A surface that mixes charged side chains, exposed backbone and scattered nonpolar groups asks a binder to satisfy several kinds of chemistry at once. The site considered here, on dTTP/UTP pyrophosphatase, was such a surface, built mostly from loops and helices. Covering its nonpolar groups could release water favorably, but any polar group buried along the way would need a new partner. Every structure and outcome described here was computed, and none was measured.

The target sequence was MQQLILASSSPRRQELLRQVGIPFVVAVPEVDEHAVHADSPAELVERLALRKARAVSVRYPGAIVLGADTIVVVDGEVLGKPADRAEAEWMLGRLSGRSHQVLTGVALVRGDEELVAHEETVVRFAPLSREQIQWYVETGEPMDKAGAYGIQGRAAALIASISGDYYNVVGLPLHRTVQMLTQFGYPIFTGGAG

The starting design, a 90-residue minibinder, was SPWLTPAGHKLREMLSAFRSRRAAGEPVSVEEAIAEAERILAEHPDPDDPGVRFLREMVRMLRAGDITPDDIIDPPGNSSLAAYLASRAR

A model of the two together, with the target as the first chain:
């Protein structure tokens, strides 16, 4: 079985790969994410995922390198990580009572071979009172997450519905990632028998 | 989209910083908003960058008094900044 390198420091992506039993080694990419130009959110996350995988791939010839990038988009605007509690409250106010998109780009690189795709999930928040927003922000969960929320945590109480892949919202679309790995020659479902 | 470019990333950082200042009771003046936007424009000279075009229009509207720093930090009606500026340009 060829080695798989995860080009991400995200604990959530690591846990997701473990969840489906995929062995991997972590290698953190060092890339300038601000230098990327894209014409759409899908292109942006694909380019960033590929950039991260390529940066790591040069250190691991012959290995399959998995890169990923996740953004939150509401009304065409990208929401990053909040700088402070006040901005977290502002972001949650923007998401309150409406739908937004979570996009994750996924890239596989092995030498000169590359495969890239993205996944999009629609997430809808219930209308939120100021008290609900303050309650959630006080948990500290928003501060290291795009859009000021994480679906696995206490924001589960505030999210009314999703349409699409739940794991994409967590940080890695597992079904799409497994399909891409299989397409790239890393079959998960064979059990190791030839 | 103006958010998907290097200038757009800097615009988002600027707005984030302005929100933090407003929350701390230190409102952003029109002059400060223009100065910071022009600093970003000087660092990103590509006129075809949609973020650059967006920043230039925002500066023009701030100078004309058509919009305020509070409007760019938190556009009225919970609208996106891009939609808000487009509505004011007409």
């Amino acid at each position: 079985m060829q080695q798989l390198i995860l080009a991400s420091s995200s604990p959530r992506r690591q846990e997701l790969l473990r969840q489906v039993g995929i062995p991997f080694v972590v290698a953190v990419p060092e890339v300038d994410e601000h230098a990327v130009h894209a014409d759409s959110p899908a292109e942006l996350v694909e380019r960033l995922a590929l950039r991260k995988a390529r940066a790591v791939s040069v250190r691991y010839p012959g290995a399959i390198v998995l890169g990923a990038d996740t953004i939150v988009v509401v009304d065409g605007e990208v929401l990053g990580k909040p700088a402070d509690r006040a901005e977290a409250e502002w972001m949650l106010g923007r998401l309150s009572g409406r739908s937004h998109q979570v996009l994750t780009g996924v890239a596989l690189v092995r030498g000169d071979e590359e495969l890239v795709a993205h996944e999009e999930t629609v997430v809808r928040f219930a209308p939120l009172s100021r008290e609900q927003i303050q309650w959630y922000v006080e948990t500290g969960e928003p501060m290291d997450k795009a859009g000021a929320y994480g679906i696995q945590g206490r924001a589960a109480a505030l999210i009314a519905s999703i349409s699409g892949d739940y794991y994409n919202v967590v940080g890695l679309p597992l079904h799409r990632t497994v399909q891409m790995l299989t397409q790239f020659g890393y079959p998960i479902f064979t059990g190791g028998a030839g | 989209s103006p958010w998907l470019t290097p200038a757009g990333h800097k615009l988002r950082e600027m707005l984030s910083a302005f929100r933090s200042r407003r929350a701390a009771g230190e409102p952003v003046s029109v002059e400060e908003a223009i100065a910071e936007a022009e600093r970003i424009l000087a660092e990103h000279p590509d006129p075809d960058d949609p973020g650059v075009r967006f920043l230039r229009e925002m500066v023009r509207m701030l100078r004309a008094g058509d919009i305020t720093p509070d409007d760019i930090i938190d556009p009225p009606g919970n609208s996106s900044l891009a939609a808000y500026l487009a509505s004011r340009a007409r």

Each step altered the working design, meaning the best one so far. Target residues are labelled as such, and all others belong to the binder.

Step 1 made the replacement W3Y, at a loop tryptophan that rested against target E77. Computed binding went down. The tyrosine kept that contact and added a hydrogen bond to the same glutamate, which suggests that the bond could not make up for losing the broader ring.

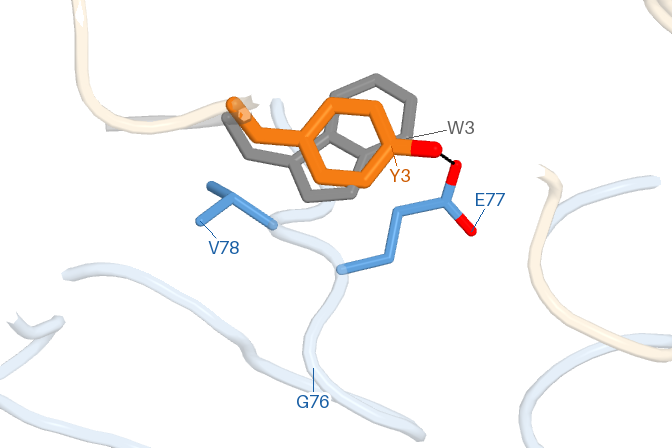
W3Y beside target G76, E77 and V78, with the old side chain gray, the new one orange and target residues blue. Only one of the repeated predictions is pictured each time, with dashes for its possible hydrogen bonds; only those that persist from model to model count as bonds in the text.

Step 2 tried R12L in helix 1, where the arginine lay against target V78. This was predicted to weaken binding greatly, and the binder could no longer be placed reliably. Leucine looks a natural partner for valine, but arginine's reach or charged tip may have supplied something it lacked.

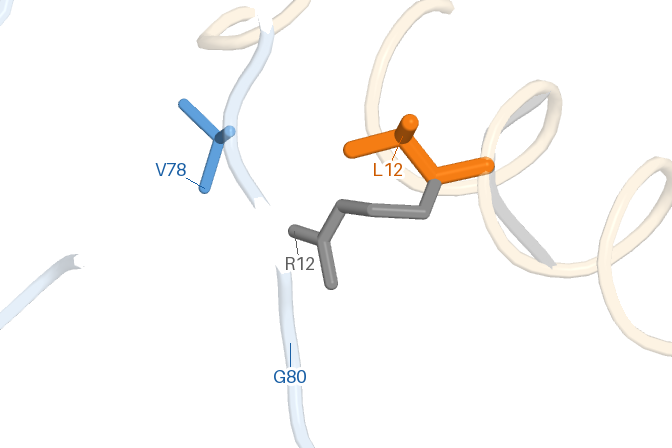
R12L near target V78 and G80, overlaid on the earlier pose.

Step 3 combined L4A+E13W+R19V. Loop residue L4 shared a backbone hydrogen bond with target A38 and touched target S40, P41 and L44. In helix 1, E13 had no steady partner, while R19 formed a salt bridge with target E87 and leaned on target W90. Computed binding fell steeply, leaving no trustworthy pose. Lost packing and lost charge pairing were both plausible causes.

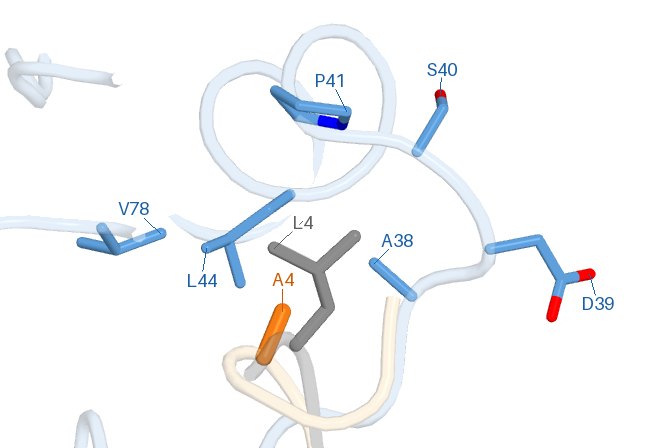
L4A near target A38, P41 and L44, overlaid on the earlier pose.

Step 4, S16Y, changed a helix 1 serine that hydrogen-bonded to target E87. Predicted binding became much weaker, and the binder's position uncertain. Tyrosine also has a hydroxyl, but its bulky ring probably carried that group too far out to do the same job.

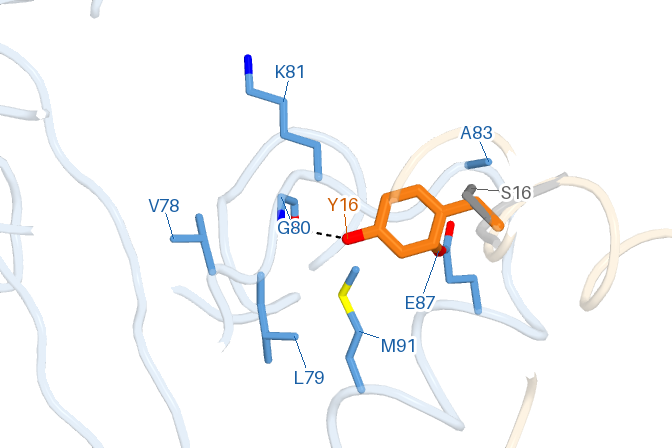
S16Y among target K81, A83, E87 and M91.

In step 5, S80H replaced a loop serine lying against target E77. Computed binding dropped. The histidine hydrogen-bonded to target D75 and R94, but neighboring L81 lost its backbone hydrogen bond to target E77. The new bonds apparently came at the price of a more useful arrangement.

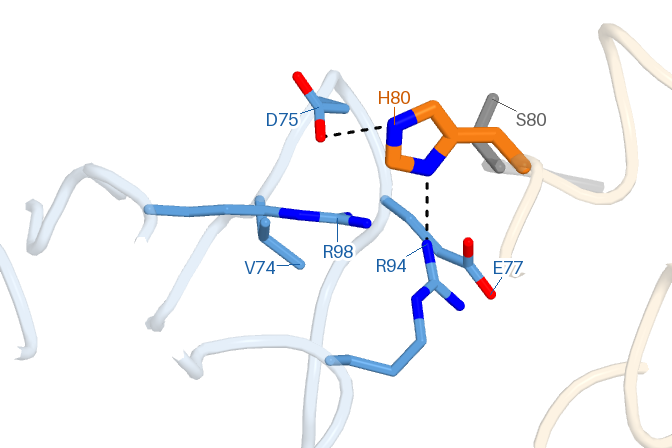
S80H with target D75, E77 and R94.

Step 6 introduced G77E at a binder loop position with no steady target contact. Predicted binding stayed about the same, and the replacement was not kept. The glutamate found no lasting partner either, and N78 lost its backbone hydrogen bond to target R98 at little apparent cost.

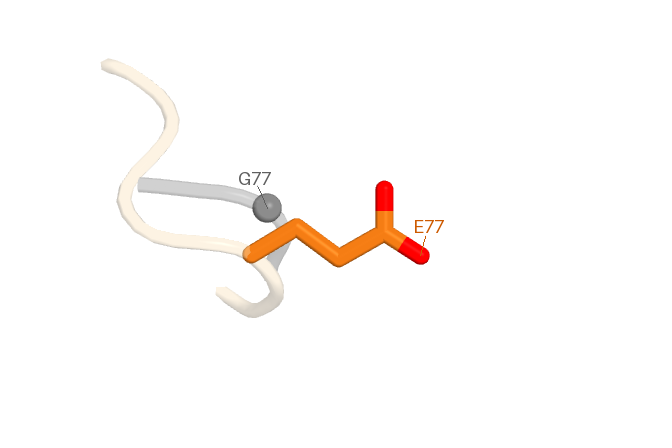
G77E on the binder, with no target residue close enough to draw.

Step 7 was R12G+N78E+S79M. R12 had touched target V78, loop residue N78 had met target R94 and bonded through its backbone to target R98, and S79 had only grazed target R94. The set was predicted to weaken binding severely, and no dependable complex emerged. Glycine may have loosened helix 1 as well as removing a contact, though the effects could not be separated.

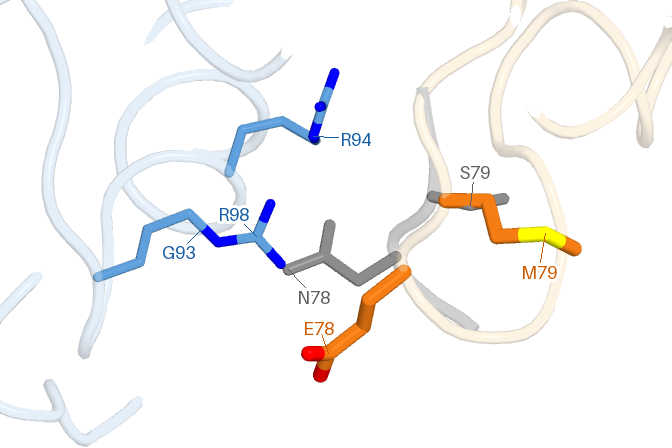
N78E+S79M near target G93, R94 and R98, overlaid on the earlier pose.

Step 8 applied R12K+S16M+R19E to the helix 1 face that met target V78, E87 and W90. Computed binding went far down, with no reliable placement. A likely contributor was the treatment of target E87, which would lose its serine partner and face a negative charge instead of a positive one.

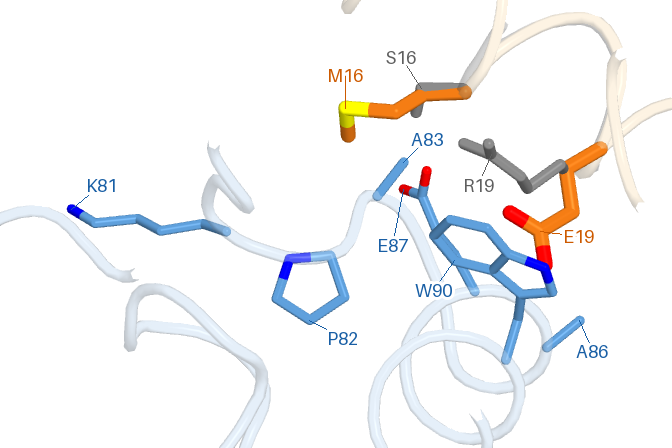
S16M+R19E near target A83, E87 and W90, overlaid on the earlier pose.

Step 9 brought together W3F+S16A+D74R. W3 had touched target E77, S16 had bonded to target E87, and loop residue D74 had both pressed against and hydrogen-bonded to target W90. Predicted binding weakened sharply, and the pose became doubtful. Alanine has no hydroxyl, and arginine's side chain cannot accept a bond from an indole, so either loss might have mattered.

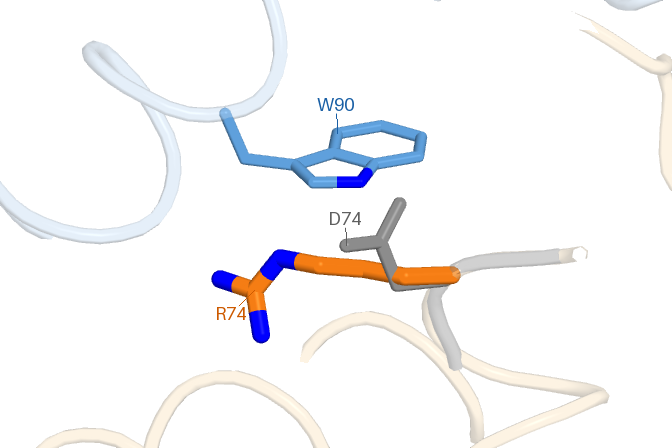
D74R beside target W90, overlaid on the earlier pose.

Step 10, N78W, enlarged the loop residue that contacted target R94 and R98. Computed binding declined. The tryptophan preserved both interactions and also touched target G93, so the contacts did not explain the result.

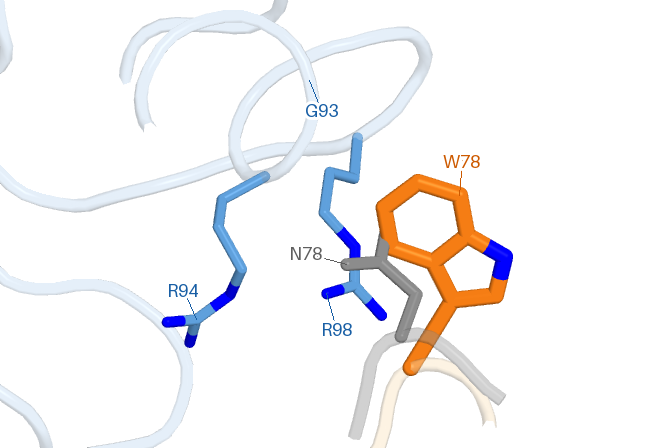
N78W with target G93, R94 and R98.

Step 11 made T5N+S79Q+A82G. Loop residue T5 had rested on target H37, while S79 and, in helix 5, A82 had merely brushed target R94 and E77, respectively. Computed binding went up, and this became the working design. N5 hydrogen-bonded to target H37 and to the backbone of target A38, whereas Q79 and G82 remained marginal contacts. The asparagine amide, able to both donate and accept bonds, offered a plausible explanation, but it was never tested alone.

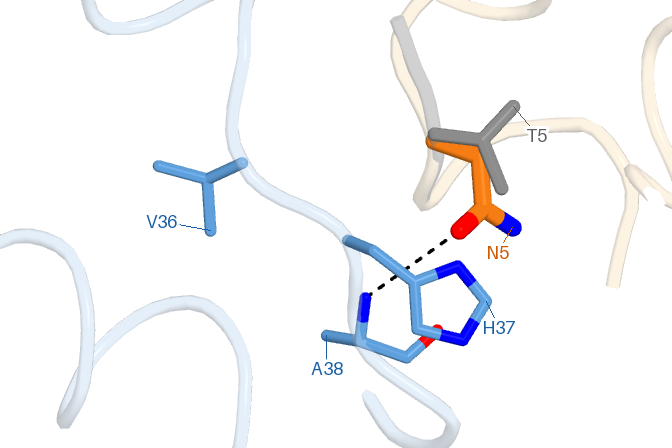
T5N beside target V36, H37 and A38.

Step 12 tried W3N+P6W+S80N. In the new working design, W3 touched target E77 and V78, P6 in helix 1 lay along target H34 through H37, and S80 met target E77. The combination was predicted to weaken binding greatly and gave no credible pose. Removing one large ring while inserting another at a compact proline may have spoiled the fit.

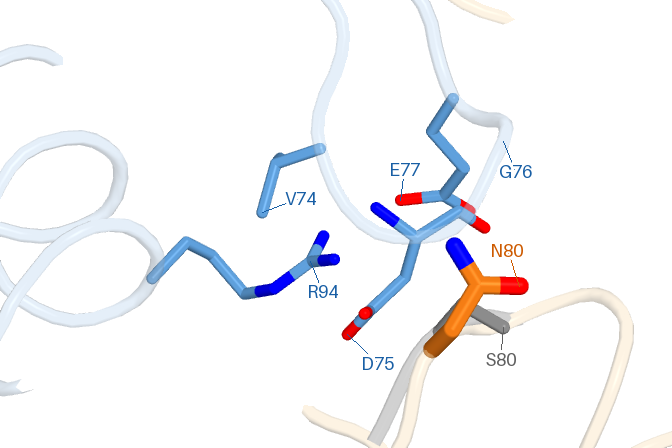
S80N near target D75, E77 and R94, overlaid on the earlier pose.

Step 13 was L4F, at the loop leucine that now touched target A38, S40 and P41. It was predicted to strengthen binding and was carried into the working design. The phenylalanine kept those contacts, including the backbone hydrogen bond with target A38, and also reached target L44 and V78. Its larger ring probably covered this nonpolar patch more fully.

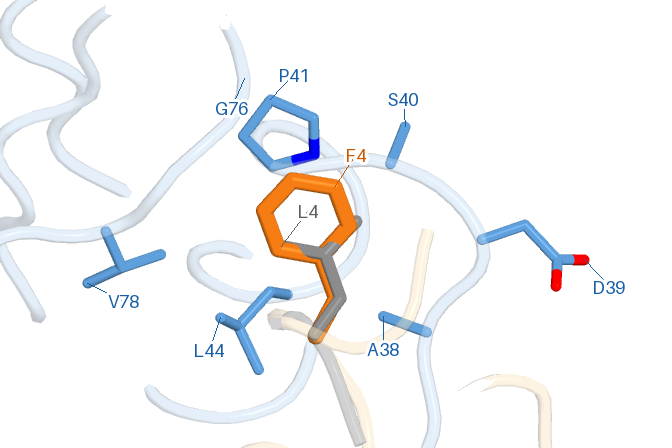
L4F among target A38, P41, L44 and V78.

Step 14 combined R12M+N78S+Q79H. R12 had lain against target V78, and Q79 had skimmed target R94. N78, besides contacting target R94 and R98, by now hydrogen-bonded to the backbone of target G93. Computed binding dropped heavily. M12 still touched target V78 and H79 gained a backbone hydrogen bond to target R94, but S78 held no steady contact. Losing the asparagine's interactions, the arginine's charge, or both could have been responsible.

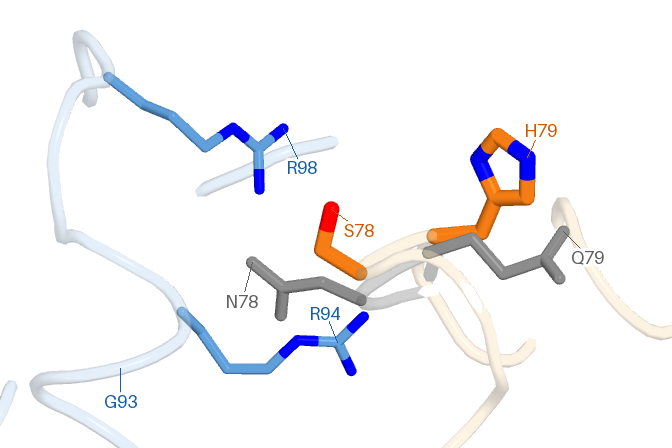
N78S+Q79H with target G93, R94 and R98.

In step 15, D74A+N78E+L81D changed the loop residues that held target W90, G93, R94 and R98, along with the helix 5 leucine whose backbone bonded to target E77. Predicted binding fell a long way, and the complex could not be modelled with confidence. Alanine could not keep the bond to target W90, and D81 may have been repelled by target E77.

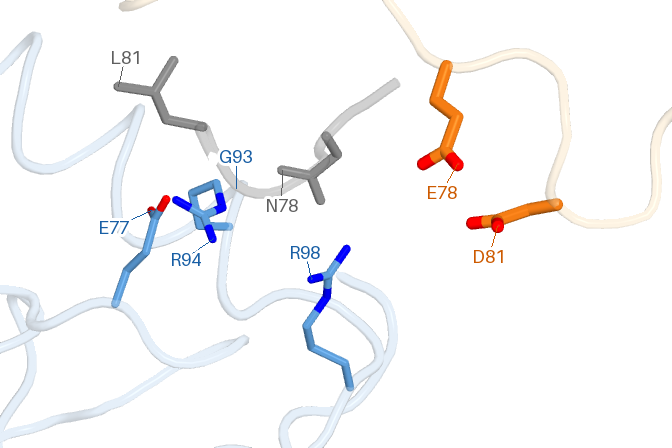
N78E+L81D near target E77, R94 and R98, overlaid on the earlier pose.

Step 16, R19K, exchanged the helix 1 arginine that paired with target E87 and lay on target W90. Computed binding went down sharply. The lysine retained both the salt bridge and the packing, yet D74 stopped pressing on target W90, and N78 lost its contacts with target G93 and R94. Charge alone seemed insufficient here, perhaps because arginine's flat guanidinium group also helped position the loop carrying those residues.

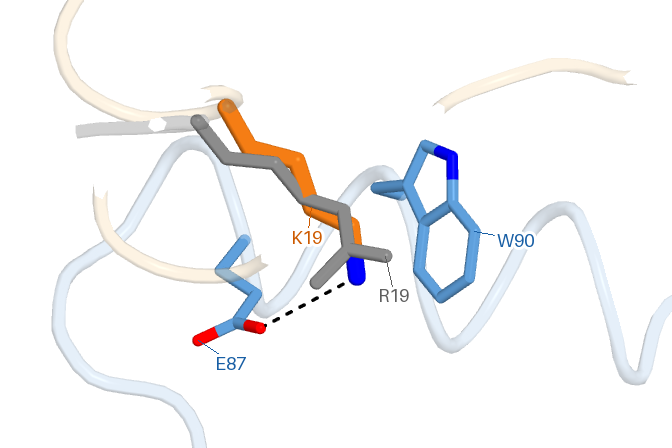
R19K beside target E87 and W90.

Step 17 made F4R+R12K+R19V. F4 had covered the patch around target P41 and L44, R12 had touched target V78, and R19 had engaged target E87 and W90. These replacements were predicted to weaken binding drastically, with no convincing pose. Putting a charge into a nonpolar patch and removing a salt bridge were both likely liabilities.

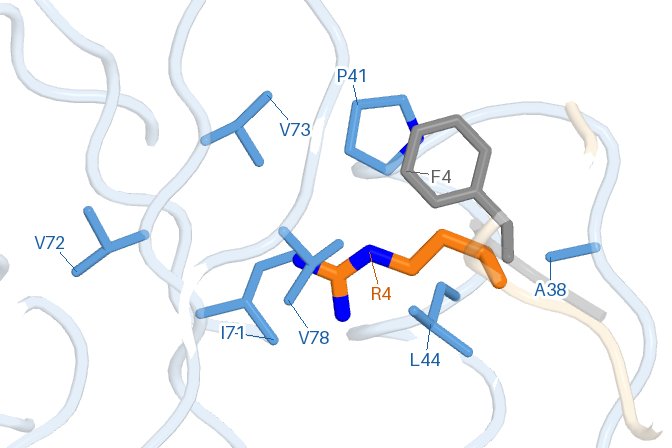
F4R near target P41, L44 and V78, overlaid on the earlier pose.

The best design overall carried L4F+T5N+S79Q+A82G, from steps 11 and 13. It was predicted to bind more strongly than the start, and its interface was modelled with confidence.

Its sequence was SPWFNPAGHKLREMLSAFRSRRAAGEPVSVEEAIAEAERILAEHPDPDDPGVRFLREMVRMLRAGDITPDDIIDPPGNQSLGAYLASRAR

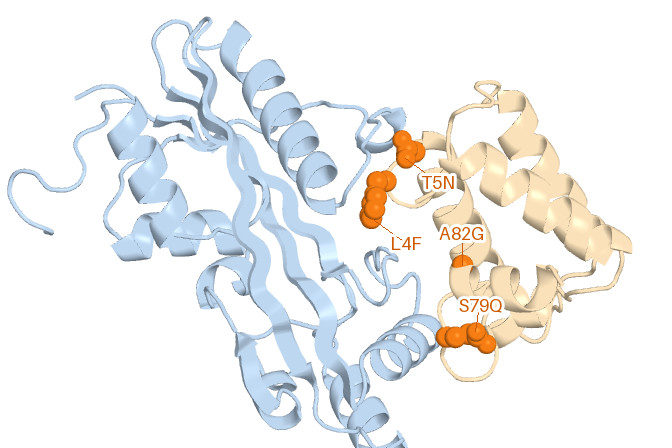
The whole final complex, with the target pale blue, the binder pale orange and side chains differing from the start as orange spheres.

For this target, the predictions favored a large nonpolar ring at binder position 4, reaching target L44 and V78 while the backbone paired with target A38. Beside it they favored an amide at position 5 bonding to target H37 and A38, although that evidence was shared with Q79 and G82. Tryptophan was preferred to tyrosine at position 3.

Along helix 1, the favored pattern was arginine at 12 against target V78, a small hydroxyl at 16 for target E87, and arginine specifically at 19 for target E87 and W90. P6, H9 and E13 also met target H34, and S20 bonded to target D84, though none was varied alone. Farther along, the favored design kept an acceptor at 74 for target W90, asparagine at 78 for target G93 and R94, and a small serine at 80 beside the L81 backbone bond to target E77. The predictions argued against leucine at 12, lysine at 19, bulky rings at 16, 78 or 80, and new hydrogen bonds gained by disturbing an existing fit.